Client: How does a nanobody grip a site where small, greasy helix residues lie among charged side chains and exposed loop backbone? The target is an mRNA interferase from Actinomycetota, possibly just one domain of it.

Target sequence: MNPGTIWYAKPDPTVGREQTGRRPVLVVSSSDFARNIPDLVVAVPLTSRDRGLRHHISVVGDDTNLESETWALCEQVRAISRSRLDRMVGTVDRATLEAVRGVIATFLDL

Starting nanobody: EVQLVESGGGLVQAGGSLRLSCVASGISIENYVIAWYRQPPGNERDWVATITNDFTFYADSVKGRFTVSRDNAKNTLYLQMNSLEPEDTATYYCWDNRARIWGQGTLVTVSS

Consultant: It has to cover the nonpolar surface without stranding polar groups away from water. Every effect on binding I describe, like every structure, comes from computation rather than experiment. Numbering is sequential along each chain, not by an antibody scheme, and swaps are always in the binder.

Client: Thr52 in CDR2 only grazes target Ile57 and Ala99. Should Thr52→Tyr go into affinity maturation?

Consultant: Optional; predicted binding seems unaffected, so the starting nanobody remains the working design. Tyrosine lies against target His56, Ile57 and Ser58, hydrogen-bonding to the backbone of His56 and Ser58, while binder Phe55 picks up target His55. The contacts don't explain why nothing is gained.

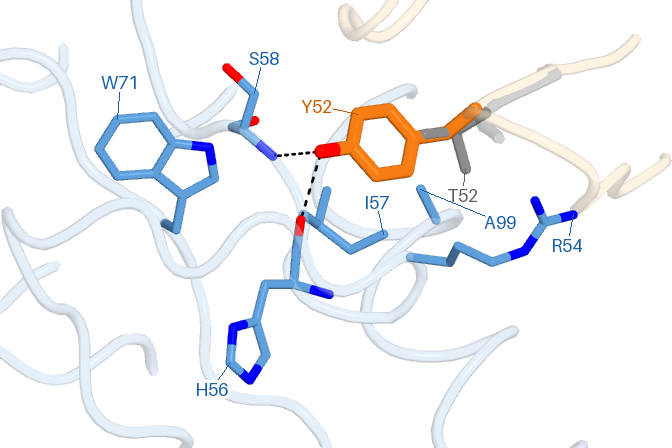
Thr52→Tyr near target His56, Ile57 and Ser58, with the old side chain gray, the new one orange and target residues blue. In every panel, a dashed line is a polar contact in that particular model; the text follows the consensus of the predictions, so the two can differ.

Client: Tell me plainly whether Thr52→Ile, at that same spot, helps or harms.

Consultant: It harms predicted binding badly, and the candidate has no reliable placement on the target. Since the larger tyrosine fits, I suspect isoleucine's shape or lack of a polar group more than its size.

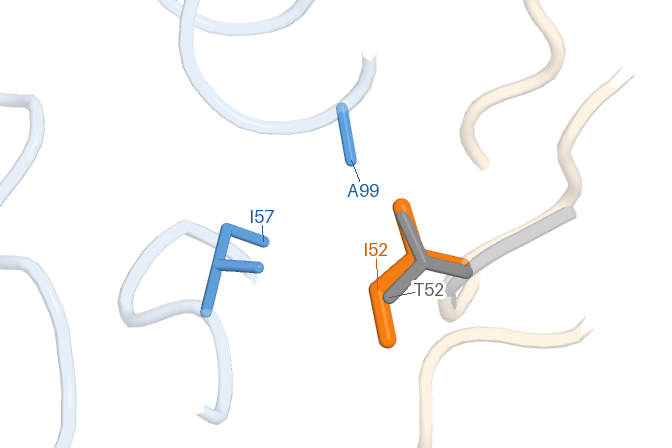
Thr52→Ile beside target Ile57 and Ala99.

Client: In CDR1, Val33 rests on target Ala95 and Ile34 makes no lasting contact. True or false: Val33→Leu with Ile34→Met would favor binding.

Consultant: True, as modelled, and both enter the working design. Leu33 still rests on target Ala95, Met34 stays off the interface, and binder Phe55 trades target Thr106 for Arg54. The loops may settle differently, but neither swap can take the credit alone.

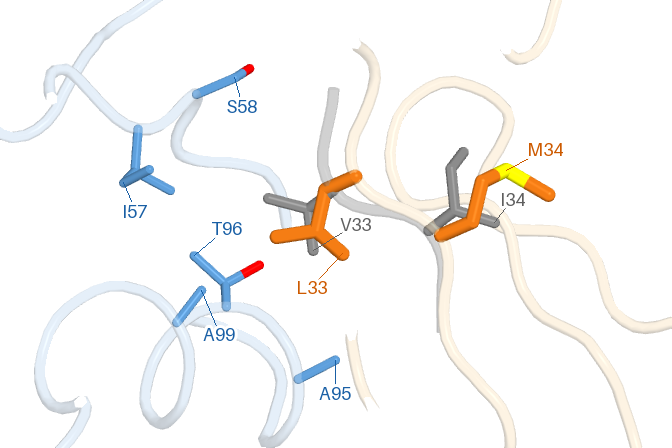
Val33→Leu and Ile34→Met, with target Ala95, Thr96 and Ala99.

Client: In CDR3, Trp95 lies against target Asp93 and Ala95, and Arg98 brushes target Val60. What would you expect Trp95→His with Arg98→Met to do to binding?

Consultant: Probably weaken it greatly. No convincing bound arrangement emerges. Shrinking the ring or removing the charge might disturb CDR3, though I can't separate the two.

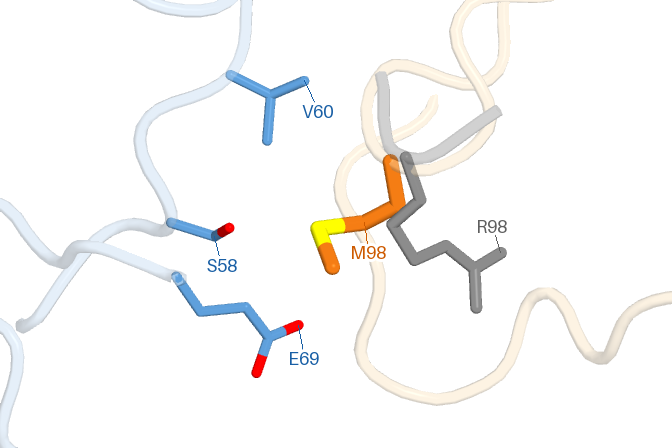
Arg98→Met near target Ser58, Val60 and Glu69, overlaid on the earlier design's pose.

Client: Phe57 in CDR2 covers target Ala99, Gly102 and Val103. Should Phe57→Asn go into the maturation round?

Consultant: Yes; it seems to boost predicted binding, and it joins the working design. Asn57 hydrogen-bonds to both the backbone and side chain of target Glu98 and still touches Gly102. Binder Leu33 and Thr50 gain target Ala99, and binder Phe55 gains target His55, though binder Trp95 loosens from target Asp93 and Ala95. A small amide likely suits this polar edge of the helix and lets its neighbours settle closer.

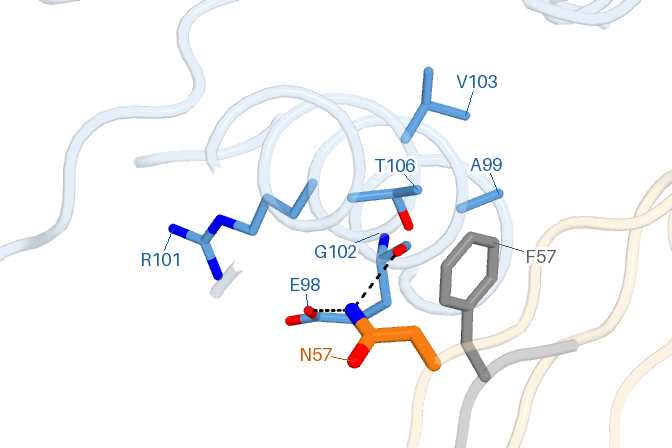
Phe57→Asn beside target Glu98, Ala99 and Gly102.

Client: With Asn57 in place, binder Thr52 still just skims target Ile57 and Ala99. Plainly, does Thr52→Tyr help or harm now?

Consultant: Neither, really, in the prediction, so threonine stays. Tyrosine meets target His56 and Ile57 and bonds to the His56 backbone, but binder Thr50 loses its hydrogen bond to the backbone of target Ala95. The gain and loss may cancel.

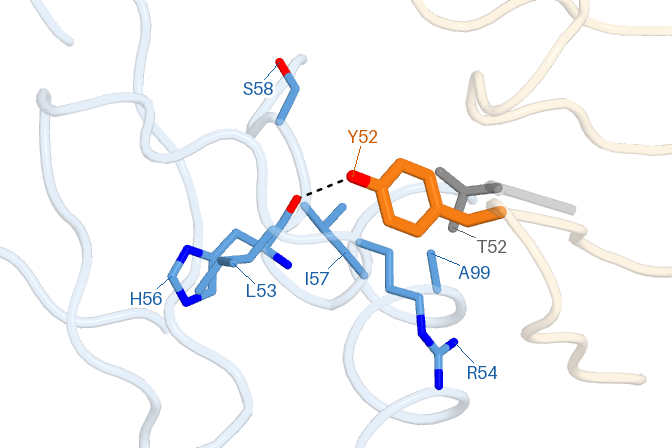
Thr52→Tyr with target Arg54, His56 and Ile57.

Client: Binder Trp95 now makes only glancing contact with target Asp93 and Ala95. True or false: Trp95→Lys would favor binding.

Consultant: False; it is predicted to disfavor binding, and tryptophan stays. Lysine does form a salt bridge with target Asp93, but pairing charges costs them some of their water. The tryptophan ring may also support the binder's own loop.

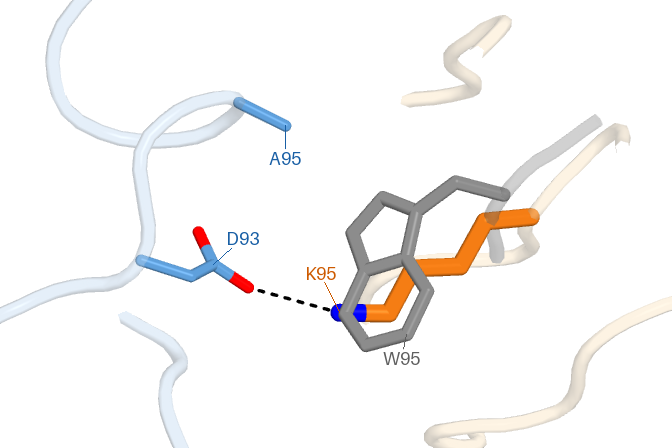
Trp95→Lys next to target Asp93 and Ala95.

Client: Binder Asp54 forms a salt bridge with target Arg54, while binder Thr52 and Arg98 touch only lightly. What do you expect from Thr52→Tyr, Asp54→Tyr and Arg98→Ile together?

Consultant: Probably much weaker binding, with no dependable pose. Tyr52 is tolerated alone, so suspicion falls on the lost salt bridge or on losing Arg98, which this candidate can't distinguish.

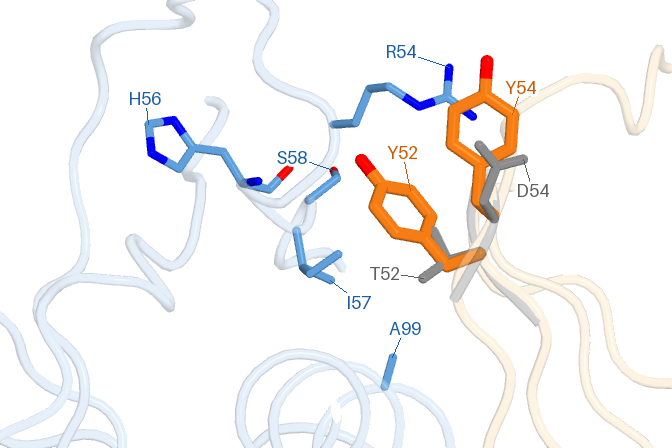
Thr52→Tyr and Asp54→Tyr near target Arg54, His56 and Ile57, superimposed on the earlier design's pose.

Client: Binder Leu33 sits on target Ala95, Thr96 and Ala99, and binder Ala35 just reaches that Ala95. Should Leu33→Thr with Ala35→Tyr go forward?

Consultant: No; the pair seems to undermine predicted binding severely. The binder finds no clear seat. Tyrosine may be too large so near the helix, and threonine offers less nonpolar surface.

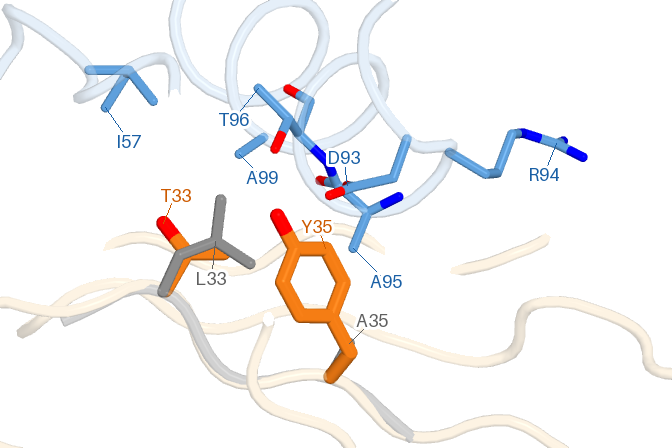
Leu33→Thr and Ala35→Tyr by target Ala95, Thr96 and Ala99, placed on the earlier design's pose.

Client: Binder Phe55 nestles among target His55, Val103, Thr106 and Phe107, and Arg100 in CDR3 touches target Gly61. Tell me whether Phe55→Tyr with Arg100→Leu helps or harms.

Consultant: Neither, as computed, so neither is kept. Tyr55 retains the same partners, and Leu100 touches target Val60 as well as Gly61. The patch apparently accepts a similar ring, and the arginine's charge looks dispensable here.

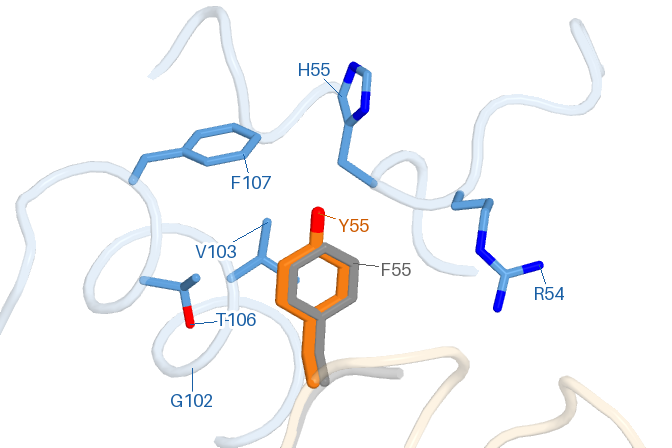
Phe55→Tyr among target His55, Val103, Thr106 and Phe107.

Client: Glu30 in CDR1 has no consistent partner on the target. True or false: Glu30→Arg would favor binding.

Consultant: False; modelled binding is essentially unaffected, and the working design stands. Arginine finds no partner either, and binder Asn97 slips off target Val60. The position is probably too remote for its charge to matter much.

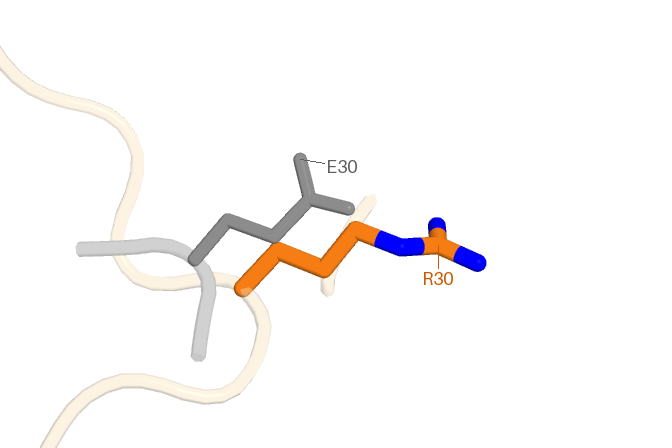
Glu30→Arg, with no target residue near enough to draw.

Client: Thr50 in CDR2 bonds to the backbone of target Ala95 and leans on target Ala99. What would Thr50→Phe do, together with Phe55→Leu at the patch around target Val103?

Consultant: Probably nothing to predicted strength, so the pair isn't adopted, but the pose shifts. Phe50 lands on target Gly102 and Val103, and Leu55 on target Arg54 and Thr106. Binder Tyr37 moves its hydrogen bond from target Ala95 to Glu98, and binder Leu33 leaves target Ala95 and Thr96 for Ile57. It looks like a different fit of similar quality.

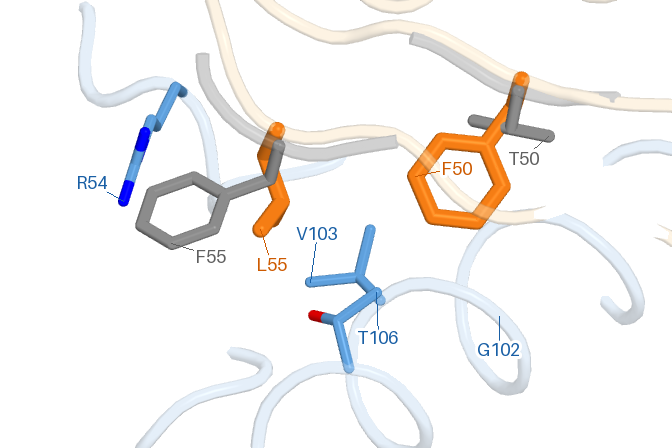
Thr50→Phe and Phe55→Leu with target Arg54, Gly102, Val103 and Thr106, the old binder overlaid on the new pose.

Client: Binder Asp54 pairs with target Arg54, binder Thr56 grazes target Gly102, and binder Arg100 meets target Gly61. Should Asp54→Ala, Thr56→Asp and Arg100→Lys go into the round?

Consultant: No; they seem to undermine computed binding sharply, leaving no trustworthy pose. Removing Asp54 again accompanies a large loss, which suggests its salt bridge matters, although the other swaps may contribute.

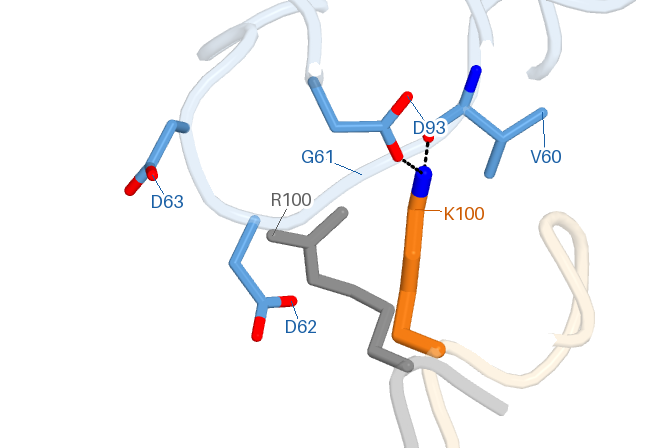
Arg100→Lys near target Gly61, Asp62 and Asp63.

Client: Asn97 in CDR3 touches target Val60 and hydrogen-bonds to target Asp93 and Thr96. Binder Leu33 covers target Ala95, Thr96 and Ala99, and binder Thr52 remains scarcely engaged. Do Leu33→Val, Thr52→Tyr and Asn97→Tyr together help or harm?

Consultant: They help predicted binding, and all enter the working design. Tyr97 lies along target Val60, Gly61 and Asp62, bonding to the Gly61 backbone. Tyr52 meets target His56 and Ile57, bonding to the His56 backbone. The restored Val33 keeps target Ala95 and Ala99, though binder Tyr37 loses its packing against that Ala95. Flat rings with hydroxyls plausibly suit exposed loop backbone. Tyr52 alone makes no difference in earlier candidates, so the gain may come from the other swaps or the combination.

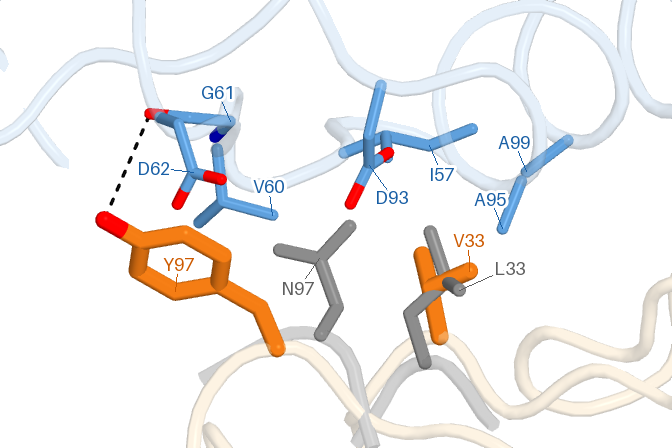
Asn97→Tyr and Leu33→Val with target Val60, Gly61, Asp62, Ala95 and Ala99.

Client: True or false: with binder Tyr52 now against target His56 and Ile57, Tyr52→Asp would favor binding.

Consultant: False; it is expected to disfavor binding heavily, and no settled pose appears. Small threonine is tolerated earlier, so losing the ring seems an incomplete explanation. A charge beside nonpolar target Ile57 and Ala99 may be costly.

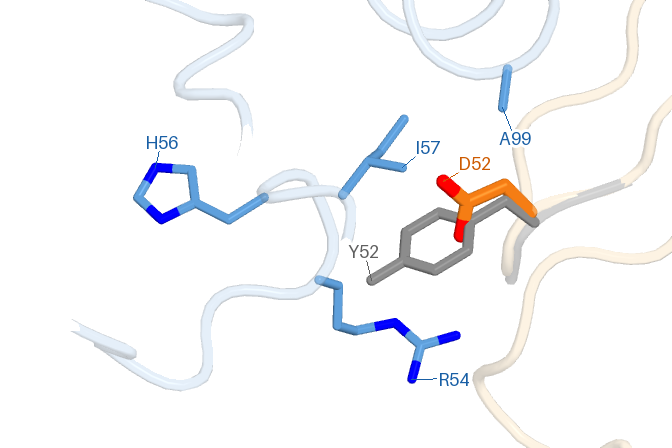
Tyr52→Asp near target His56, Ile57 and Ala99, set onto the earlier design's pose.

Client: Binder Thr50 and Asn53 bond to the backbone of target Ala95 and Arg54 respectively, and binder Phe55 occupies its patch by target Val103. What do you expect of Thr50→His, Asn53→Arg and Phe55→Trp?

Consultant: Probably far weaker binding. The candidate can't be placed with confidence. Every swap adds bulk, so crowding and lost hydrogen bonds are plausible, with no single culprit identifiable.

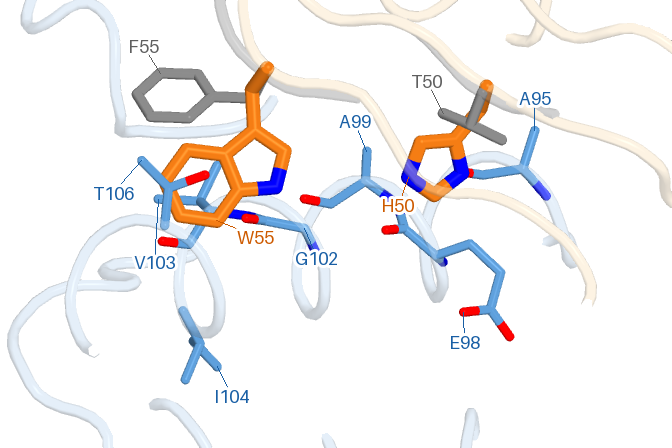
Thr50→His and Phe55→Trp near target Ala95, Ala99, Val103 and Thr106, overlaid on the earlier design's pose.

Client: Besides that backbone bond, binder Thr50 presses against target Glu98 and Ala99. Should Thr50→Asn alone go into maturation?

Consultant: No; it seems to undermine modelled binding drastically, with no credible pose. Polarity alone evidently isn't enough, and this arrangement may depend on threonine's compact pairing of hydroxyl and methyl. Phenylalanine's earlier tolerance there comes with another swap and a shifted pose.

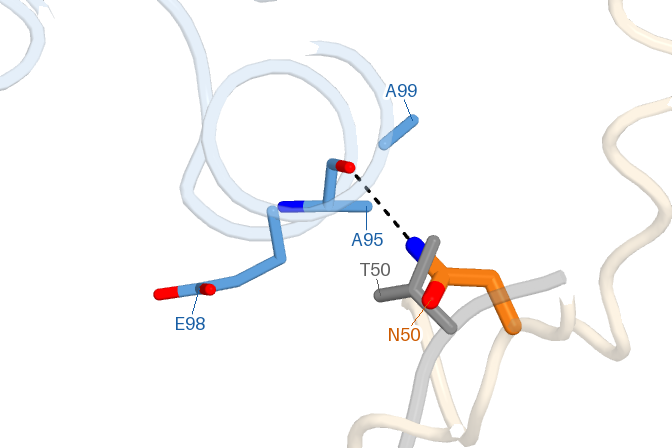
Thr50→Asn beside target Ala95, Glu98 and Ala99, mapped onto the earlier design's pose.

Client: Binder Ala35 hardly reaches target Ala95, while binder Thr50 and Phe55 keep their helix contacts. Plainly, do Ala35→Phe, Thr50→Ile and Phe55→Val help or harm?

Consultant: They harm predicted binding greatly, and the placement is uncertain. A ring at binder position 35 may crowd the helix, isoleucine lacks threonine's hydroxyl, and valine has less reach than phenylalanine. Any of these could contribute.

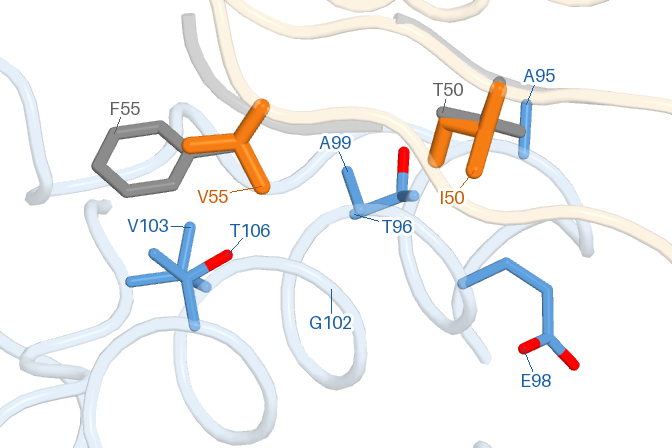
Thr50→Ile and Phe55→Val near target Ala95, Ala99, Val103 and Thr106, superimposed on the earlier design's pose.

Client: Which design comes out best overall?

Consultant: The working design carrying Ile34→Met, Thr52→Tyr, Phe57→Asn and Asn97→Tyr. Its predicted binding is far better than the starting nanobody's, with moderate confidence in the modelled interface.

Final sequence: EVQLVESGGGLVQAGGSLRLSCVASGISIENYVMAWYRQPPGNERDWVATIYNDFTNYADSVKGRFTVSRDNAKNTLYLQMNSLEPEDTATYYCWDYRARIWGQGTLVTVSS

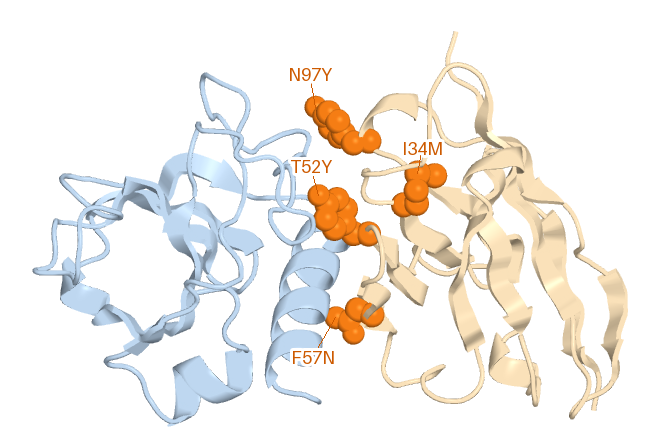
The whole final complex, with the target pale blue, the binder pale orange and side chains that differ from the start as orange spheres.

Client: So what does this target want from a binder?

Consultant: Along the target helix bearing Ala95, Glu98 and Ala99, the predictions favor modest side chains: binder valine or leucine at 33, threonine at 50 and asparagine at 57, the only swap that improves things on its own. Framework Tyr37 adds a backbone hydrogen bond, and framework Trp47 covers target Arg94 and Glu98.

Around that centre they favor an aromatic ring at binder 55 against target Val103 and Phe107, and binder Asn53 and Asp54 holding target Arg54 by backbone and charge. Binder tyrosines at 52 and 97 engage loop backbone, though their benefit appears only in a combined candidate.

They disfavor isoleucine or aspartate at binder 52, asparagine at 50 and lysine at 95. Bulky rings at 35 and removal of Asp54 or Arg98 also look risky, on evidence from combined swaps only. Avoid judging a swap by its new hydrogen bond or salt bridge alone, since either can appear without any predicted gain.